Substitutions in an antibody Fv against 5-carboxymethyl-2-hydroxymuconate isomerase

The target was 5-carboxymethyl-2-hydroxymuconate isomerase from Rhodobacterales.

Target sequence: MPHATLSYSADLDIDAPALLQEIEEILNAHDPGAGPCKGRAYPAQEFLHTHVLIRISALSKPHRDAAFTAALLSDLEMRIKARLSQACYFTLAIDYSGPNYVTNRFTPEA

Starting Fv, with the heavy and light chains each numbered sequentially: VH: QVKLVESGGGVVQPGRSLRLSCEASGFTFKYRALHWVRQAPGKGLEWVAVIGSSGSVTYYADSVKGRFTISRDNSKNTVFMQMDSLRAEDTAVYYCHRPPVPGAGALDYWGQGTLVTVSS VL: DIQMTQSPSTLSASVGDRVTITCRASQSDVKFVAWYQQKAGKAPKLLIYKISNLQSGVPSRFSGSGSETDFTLTISSLQPDDVATYYCQQHDTRPRTFGQGTKVEIK

Computed backbone of the complex, before any changes:
Amino acid sequence: MPHATLSYSADLDIDAPALLQEIEEILNAHDPGAGPCKGRAYPAQEFLHTHVLIRISALSKPHRDAAFTAALLSDLEMRIKARLSQACYFTLAIDYSGPNYVTNRFTPEA
Amino acid sequence: QVKLVESGGGVVQPGRSLRLSCEASGFTFKYRALHWVRQAPGKGLEWVAVIGSSGSVTYYADSVKGRFTISRDNSKNTVFMQMDSLRAEDTAVYYCHRPPVPGAGALDYWGQGTLVTVSS
Amino acid sequence: DIQMTQSPSTLSASVGDRVTITCRASQSDVKFVAWYQQKAGKAPKLLIYKISNLQSGVPSRFSGSGSETDFTLTISSLQPDDVATYYCQQHDTRPRTFGQGTKVEIK
């Protein structure tokens, strides 16, 4: 179920598809069962302060405890920053979903 | 120069144990999940297990769950598989596998394989 | 689990023939399908990743296609070096699953 949202001020030169793909790779390296991480990017043409905000949502699971999350955040922060060439405010968050969700692959009938 | 080298295969009786090792080089080992894939003689490929980059998350095929344990030592660039309660159907060549990451351009790498034969 | 069903199990063709191997997923909207080639006594080799992307160093006569549940590996002009067993694999979900294999032979 993971999703990644990449929001950033448009004065940053970010290869958004490549960064979203790297986020998926890092998540799946830490948890090989995470599956596809659906990503989207929002360059902000109107903004206050040069910044990047990355939010990752995932299902709450017993193995995604504090130690797992700390290691994942540390790895994400390091490897994402390696792709940034400009100074900016940096925010990275992982949000675990509670029990009230629906997630699946939807296929319209022919 | 990515290399994966398996070892620890051999001939054992049913009910016994073996421990496989896979030594890795040529990439940042601690950034990658590693897999075991096996192939029974004359049969197709069967995925067996995977371990996440930190070693804390593991998954197993139903056919081996409860009997096999995958682990890793990132200081030694090595993945292990402890195989307990071996059965004749576990007879296979066991490959250490690093599959490609999506879109990163990372290449697919396999070890040479190590043969495990479980026979009376 | 997503099952991958390959057909045919064995395929015999002449040099120069167009060869098609199919793989059907038990669930729709599978997006991470790979194709592997395995020659006798060797480890498998990746040919195609993410349905249609050709791995570096793989001859252009190989191609992949498909969507939803049906995926195809095509060899546009079969060569003697292409004698091998071919496997599809999905890795959208755990467990990652292989097709049962297709053995390609030259008549």
């Amino acid at each position: 179920m993971p999703h990644a949202t990449l929001s950033y001020s448009a004065d940053l030169d970010i290869d958004a598809p490549a960064l979203l793909q790297e986020i998926e790779e890092i998540l799946n390296a830490h948890d090989p069962g995470a599956g596809p991480c659906k990503g989207r990017a929002y360059p902000a043409q109107e903004f206050l302060h040069t910044h990047v905000l990355i939010r990752i949502s995932a299902l709450s699971k017993p193995h995604r405890d504090a130690a797992f999350t700390a290691a994942l955040l540390s790895d994400l922060e390091m490897r994402i920053k390696a792709r940034l060439s400009q100074a900016c405010y940096f925010t990275l968050a992982i949000d675990y979903s509670g029990p009230n969700y629906v997630t699946n692959r939807f296929t319209p009938e022919a | 120069q990515v290399k994966l080298v398996e070892s620890g295969g051999g001939v054992v009786q049913p009910g016994r144990s073996l421990r496989l090792s896979c030594e890795a080089s040529g990439f940042t080992f601690k950034y990658r999940a590693l897999h075991w894939v096996r192939q029974a003689p004359g049969k197709g490929l069967e995925w067996v297990a995977v371990i996440g980059s930190s070693g804390s998350v593991t998954y197993y095929a139903d056919s081996v769950k409860g009997r096999f344990t995958i682990s890793r030592d990132n200081s030694k660039n090595t993945v292990f598989m402890q195989m307990d309660s071996l059965r004749a159907e576990d007879t296979a060549v066991y490959y250490c596998h690093r599959p490609p990451v999506p879109g990163a351009g990372a290449l697919d790498y396999w070890g040479q394989g190590t043969l495990v034969t479980v026979s009376s | 689990d997503i099952q991958m069903t390959q057909s045919p199990s064995t395929l015999s063709a002449s040099v120069g023939d167009r060869v098609t191997i199919t793989c059907r997923a038990s669930q729709s909207d599978v997006k991470f399908v790979a194709w592997y080639q395995q020659k006798a006594g060797k480890a498998p080799k990746l040919l195609i990743y993410k349905i249609s992307n050709l791995q570096s160093g793989v001859p252009s006569r190989f191609s992949g296609s498909g969507s939803e549940t049906d995926f195809t590996l095509t060899i546009s002009s079969l060569q003697p070096d292409d004698v091998a067993t071919y496997y599809c694999q999905q890795h959208d979900t755990r467990p990652r699953t292989f097709g049962q294999g297709t053995k390609v032979e030259i008549k």

All structures and binding outcomes here were computed, and none was checked by experiment.

Round 1. Heavy Y59→W was predicted to weaken binding sharply, so the starting design remained the parent. This CDR-H2 tyrosine had hydrogen-bonded to target D31 and rested against the target loop formed by D31, P32 and G33. Tryptophan is also aromatic, but it is wider and lacks the hydroxyl, either of which could have spoiled the fit. The variant could not be placed reliably on the target, so its contacts were unknown.

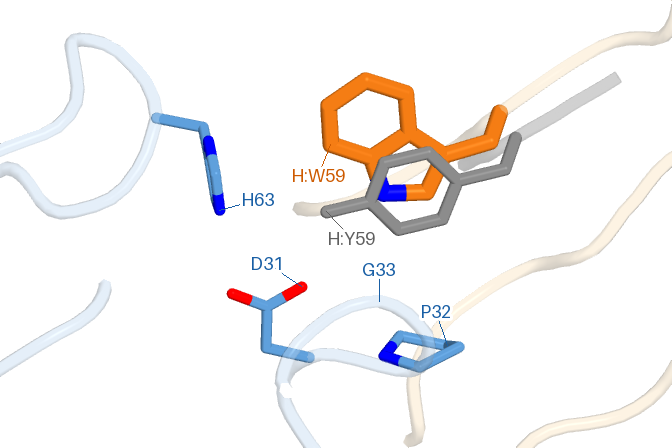
Heavy Y59→W with target D31, P32, G33 and H63, showing the old side chain in gray, the new one in orange and the target's residues in blue. Each close-up shows one of several predicted models, with close polar atoms joined by dashes; only those that persist from model to model count as bonds in the text.

Round 2. Heavy S53→M came out far behind in the prediction and was dropped. In the parent, this CDR-H2 serine lay against target A29 and hydrogen-bonded to its backbone, partly through its own main chain. Such bonds require a close approach, which may have left little room for a long, nonpolar methionine. No dependable model of the new complex emerged to confirm that.

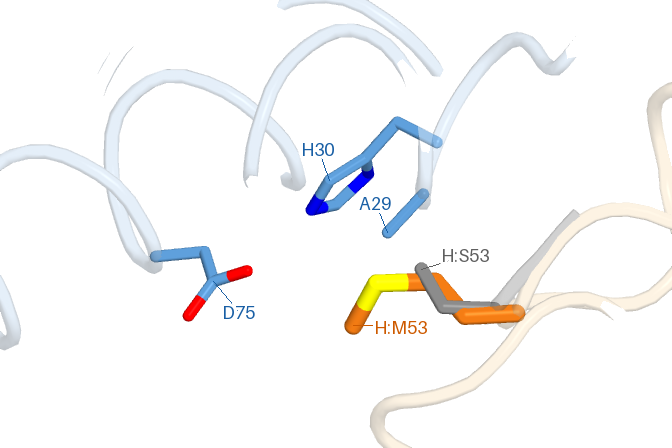
Heavy S53→M beside target A29, H30 and D75.

Round 3. With heavy A33→L + heavy S56→N, predicted affinity was much lower, and neither was kept. Heavy A33 in CDR-H1 had only grazed target N28, A29 and P32, as had heavy S56 in CDR-H2 with target F68. Both substitutions added bulk, so crowding was plausible. However, the variant's binding geometry was uncertain, and the loss could not be assigned to either one.

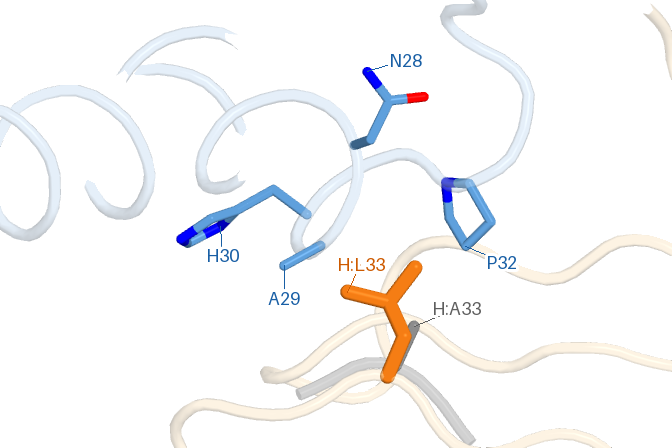
Heavy A33→L superimposed on the parent's pose, with target N28, A29, H30 and P32.

Round 4. Heavy G52→V ranked far lower than the parent and was discarded. The CDR-H2 glycine had been just within reach of target A29, H30 and P32, whereas the valine variant found no convincing placement. Light contact need not mean spare room: glycine may have been what allowed the two backbones to sit so close, or it may have supported the shape of the antibody loop.

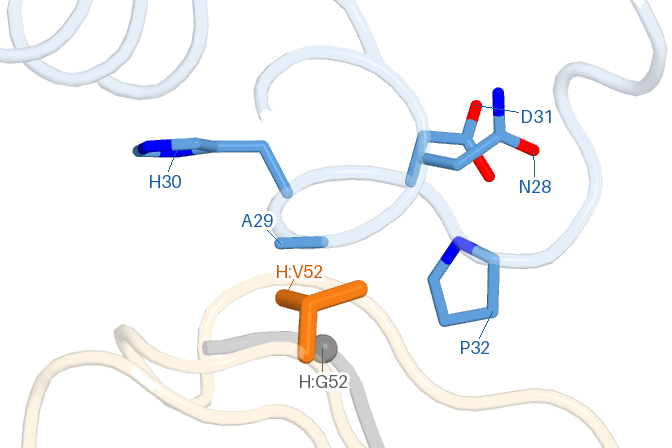
Heavy G52→V overlaid on the parent's pose, near target N28, A29, H30, D31 and P32.

Round 5. For heavy Y59→N, the predicted effect was strongly negative, and the tyrosine stayed. Asparagine can donate a hydrogen bond, but it was probably too short to reproduce both the bond to target D31 and the ring's cover over target P32 and G33. That reading rested on the parent's contacts, since the variant's pose was unreliable.

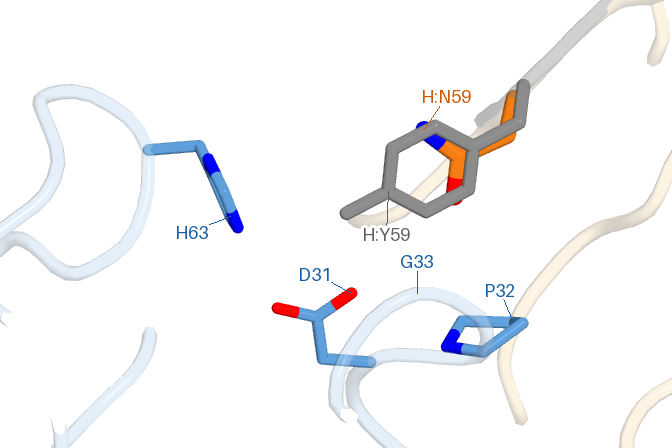
Heavy Y59→N placed on the parent's pose, with target D31, P32, G33 and H63.

Round 6. Light D29→S was predicted to weaken binding greatly and was not carried forward. The CDR-L1 aspartate had lain against target R105, while the serine variant gave no trustworthy complex. Although the parent showed no salt bridge from light D29, a negative charge beside that arginine was probably favorable, and serine removed it.

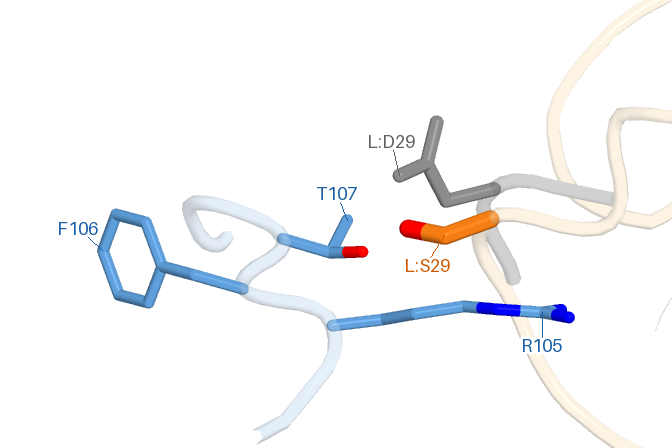
Light D29→S superimposed on the parent's pose, beside target R105, F106 and T107.

Round 7. Heavy G103→F came out ahead in the prediction and became the new parent. The CDR-H3 glycine had merely brushed target Q21, but phenylalanine settled against target E24, G35 and P36. The gain likely came from covering surface that glycine could not reach. A proline ring, the exposed backbone of a glycine and the carbon stem of a glutamate can all support an aromatic ring.

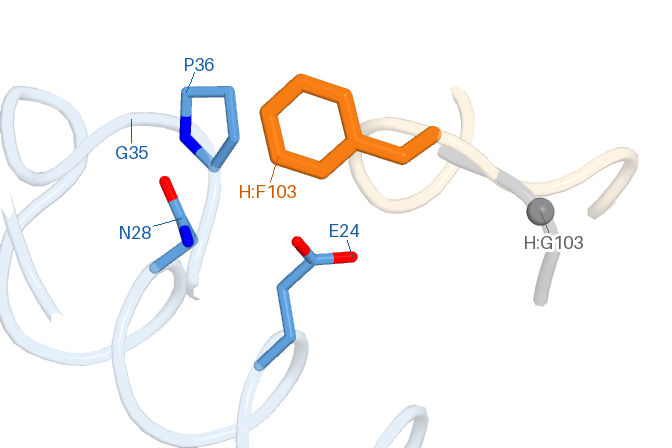
Heavy G103→F with target E24, N28, G35 and P36, the old binder overlaid on the new pose.

Round 8. Heavy Y59→I + heavy V101→I ranked much lower, leaving the parent unchanged. Heavy Y59 had hydrogen-bonded to target D31 and covered target P32 and G33, while heavy V101 in CDR-H3 had leaned on target E25. Isoleucine could not supply the tyrosine's hydrogen bond, making that substitution a natural suspect. With two changes and no credible pose, the effect of the extra carbon at heavy 101 remained unknown.

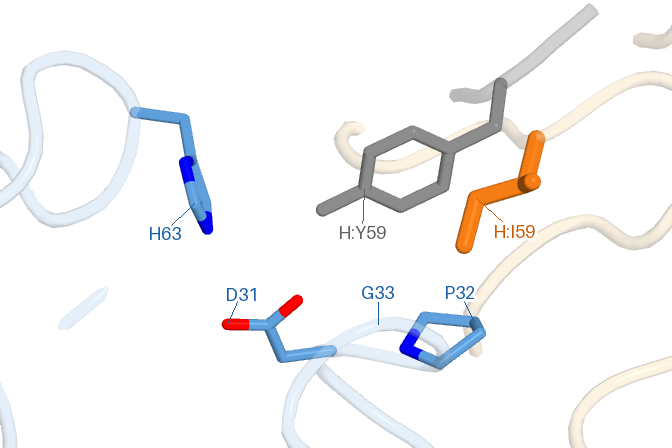
Heavy Y59→I next to target D31, P32, G33 and H63.

Round 9. After light F32→W, predicted affinity was far lower, so phenylalanine was retained. Its ring in CDR-L1 had sat against target P36, whereas tryptophan made no lasting contact with the target. Aromatic rings often pair well with proline, but the larger indole apparently could not take up the same position.

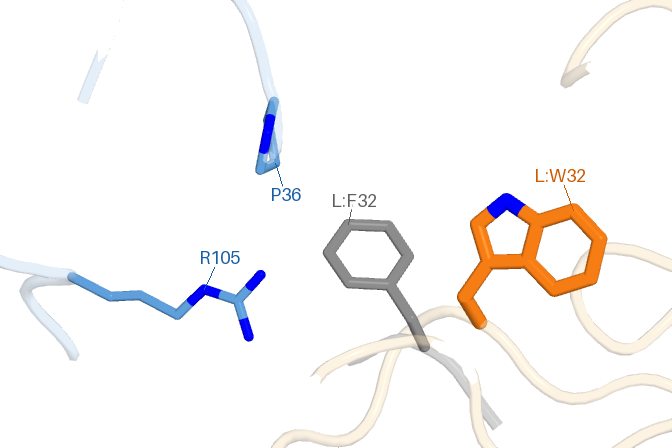
Light F32→W with target P36 and R105.

Round 10. Light K31→L + light R94→L was predicted to strengthen binding, and both entered the parent. In CDR-L1, light K31 had scarcely reached target R105, and the leucine now rested against it. In CDR-L3, light R94 gave up a hydrogen bond to the backbone of target G33, and its replacement met target P32. Better nonpolar contact may have helped, as may reduced repulsion: the lysine had been near target R105, and the arginine had been near target K61 in the starting design. Neither substitution could be credited alone.

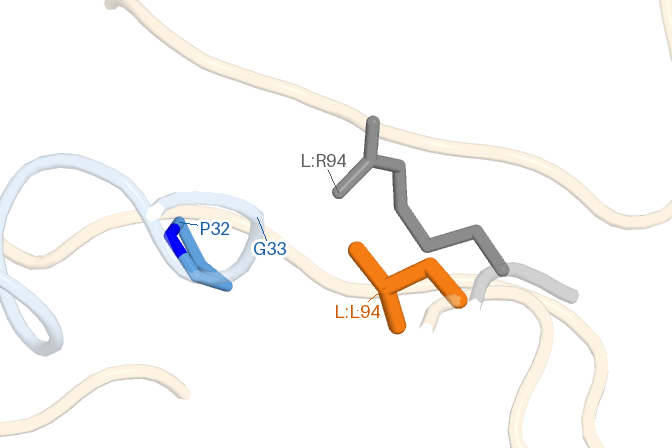
Light R94→L beside target P32 and G33.

Round 11. Heavy Y59→K + heavy F103→W came out far behind in the prediction, and the pair was rejected. Heavy Y59 had hydrogen-bonded to target D31 and H63 and lain along target D31, P32 and G33, but lysine held no consistent contact. Heavy W103 kept the phenylalanine's partners, adding contact with target N28 and a hydrogen bond to target E24. Elsewhere, heavy V57, V101 and P102 lost their contacts with target D31, E25 and N28, respectively. Losing the tyrosine was a likely cause, though the tryptophan's share could not be separated.

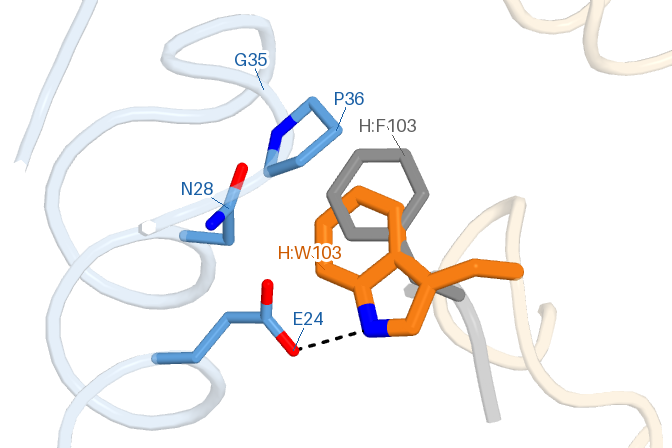
Heavy F103→W among target E24, N28, G35 and P36.

Round 12. Light L31→M left predicted affinity essentially unchanged, and leucine stayed in the parent. Both side chains lay against target R105. This suggested that either nonpolar residue could serve beside the arginine, with exact shape mattering little between the two.

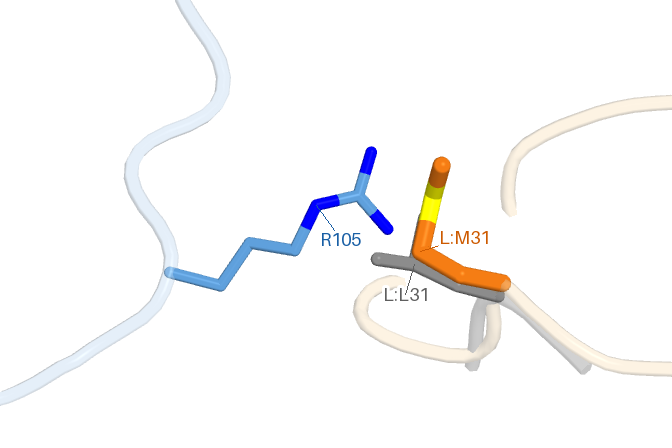
Light L31→M next to target R105.

Round 13. For light H91→K, the predicted effect was positive, and this variant became the parent. Neither residue at this CDR-L3 position kept up a contact with the target, so direct interactions did not explain the gain. Light R96 acquired a hydrogen bond to the backbone of target P32, and heavy V101 and F103 took over contact with target N28 from heavy P102. The lysine may have acted indirectly, by adjusting how the neighboring loops sat.

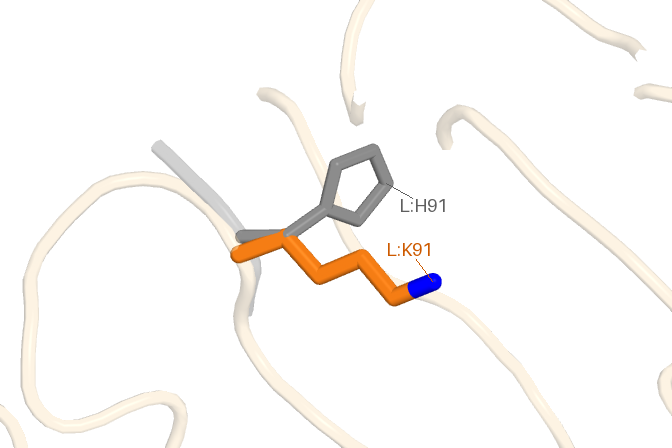
Light H91→K, with no target residue near enough to be drawn.

Round 14. Heavy G52→L + heavy Y59→I was predicted to weaken binding severely and was set aside. The glycine had skimmed target A29, H30 and P32, and the tyrosine had hydrogen-bonded to target D31 while touching target G33. The variant had no well-defined pose. Added bulk at heavy 52 and loss of the phenol at heavy 59 could each have contributed.

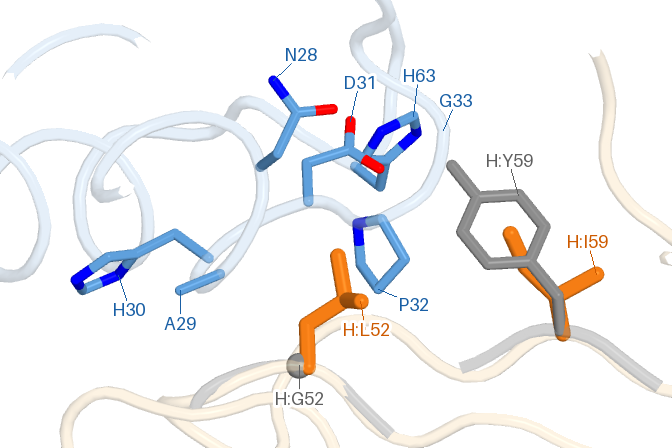
Heavy G52→L + heavy Y59→I overlaid on the parent's pose, with target N28, A29, H30, D31, P32, G33 and H63.

Round 15. Heavy Y31→F ranked about level with the parent and was not adopted. Either ring at this CDR-H1 position rested on target M78 and R79. The hydroxyl therefore seemed dispensable here, with the ring providing the useful contact against the target helix.

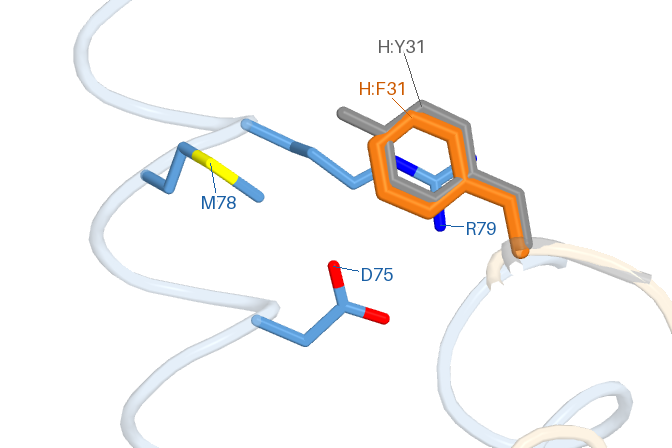
Heavy Y31→F beside target D75, M78 and R79.

Round 16. With heavy A104→V, the predicted effect was roughly neutral, so alanine remained. That CDR-H3 alanine had made only glancing contact with target Q21 and E25. Valine engaged target Q21 more fully, but heavy F103 lost contact with target N28, and the two changes may have offset each other.

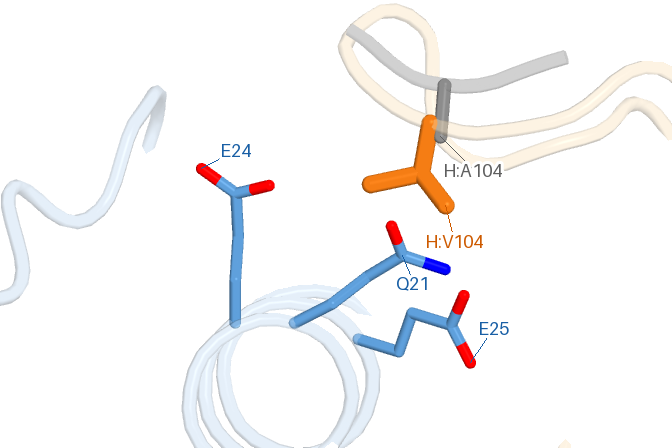
Heavy A104→V with target Q21, E24 and E25.

Round 17. Heavy F103→P ranked lower, and the parent kept its phenylalanine. The aromatic ring had spanned target E24, N28, G35 and P36, whereas proline reached only target E24. A backbone hydrogen bond between light D29 and target R105 also disappeared. Reduced coverage was the simplest explanation, although proline might also have constrained CDR-H3.

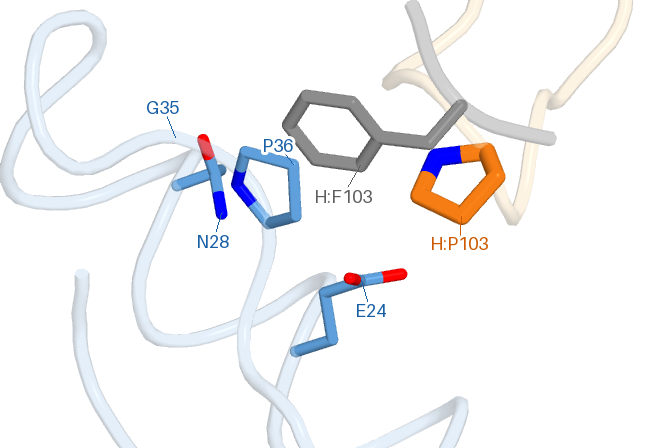
Heavy F103→P near target E24, N28, G35 and P36.

Round 18. Heavy G52→K gave a much lower predicted affinity and was not kept. A long, charged side chain replaced the glycine that had just reached target A29, H30 and P32, and the complex could no longer be modelled with confidence. Since lysine fared like valine, the problem was more plausibly limited space or backbone shape than polarity.

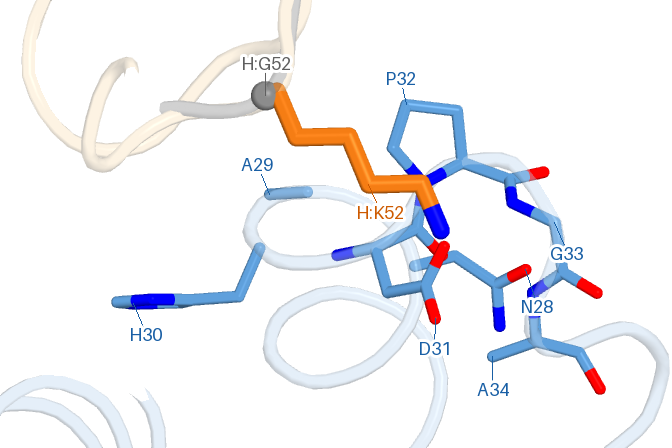
Heavy G52→K placed on the parent's pose, with target N28, A29, H30, D31, P32, G33 and A34.

The best design overall was the parent from round 13, carrying heavy G103→F + light K31→L + light H91→K + light R94→L. It ranked far higher than the starting Fv, and its interface was predicted with confidence.

Its sequence: VH: QVKLVESGGGVVQPGRSLRLSCEASGFTFKYRALHWVRQAPGKGLEWVAVIGSSGSVTYYADSVKGRFTISRDNSKNTVFMQMDSLRAEDTAVYYCHRPPVPFAGALDYWGQGTLVTVSS VL: DIQMTQSPSTLSASVGDRVTITCRASQSDVLFVAWYQQKAGKAPKLLIYKISNLQSGVPSRFSGSGSETDFTLTISSLQPDDVATYYCQQKDTLPRTFGQGTKVEIK

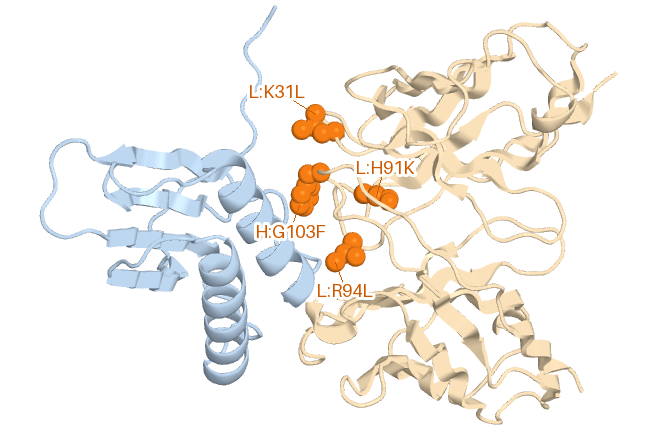
The whole final complex, with the target in pale blue, the binder in pale orange and the side chains that differ from the start as orange spheres.

The predictions favored a close fit around target A29 through G33. In CDR-H2, that meant glycine at heavy 52, a small serine at heavy 53 bonding to the backbone of target A29, and tyrosine at heavy 59 bonding to target D31. Heavy V50 and light L94 supplied nonpolar contact with target P32, light R96 bonded to its backbone, and heavy V57 met target D31, H63 and F68, though none of these was varied on its own.

Aromatic rings were favored on either side of that loop. Phenylalanine at heavy 103 covered target E24, N28, G35 and P36 better than glycine or proline, next to heavy V101 on target E25 and N28. Phenylalanine also suited light 32 against target P36, and either tyrosine or phenylalanine served at heavy 31 against target M78 and R79. Around target R105, the preferred arrangement combined acidic light D29, a salt bridge from light D92, and leucine or methionine at light 31. Lysine was favored over histidine at light 91, apparently for indirect reasons.

By these predictions, the changes to avoid were adding bulk at heavy 52 or 53, replacing heavy Y59, removing the charge of light D29, enlarging light F32 and giving up the aromatic ring at heavy 103.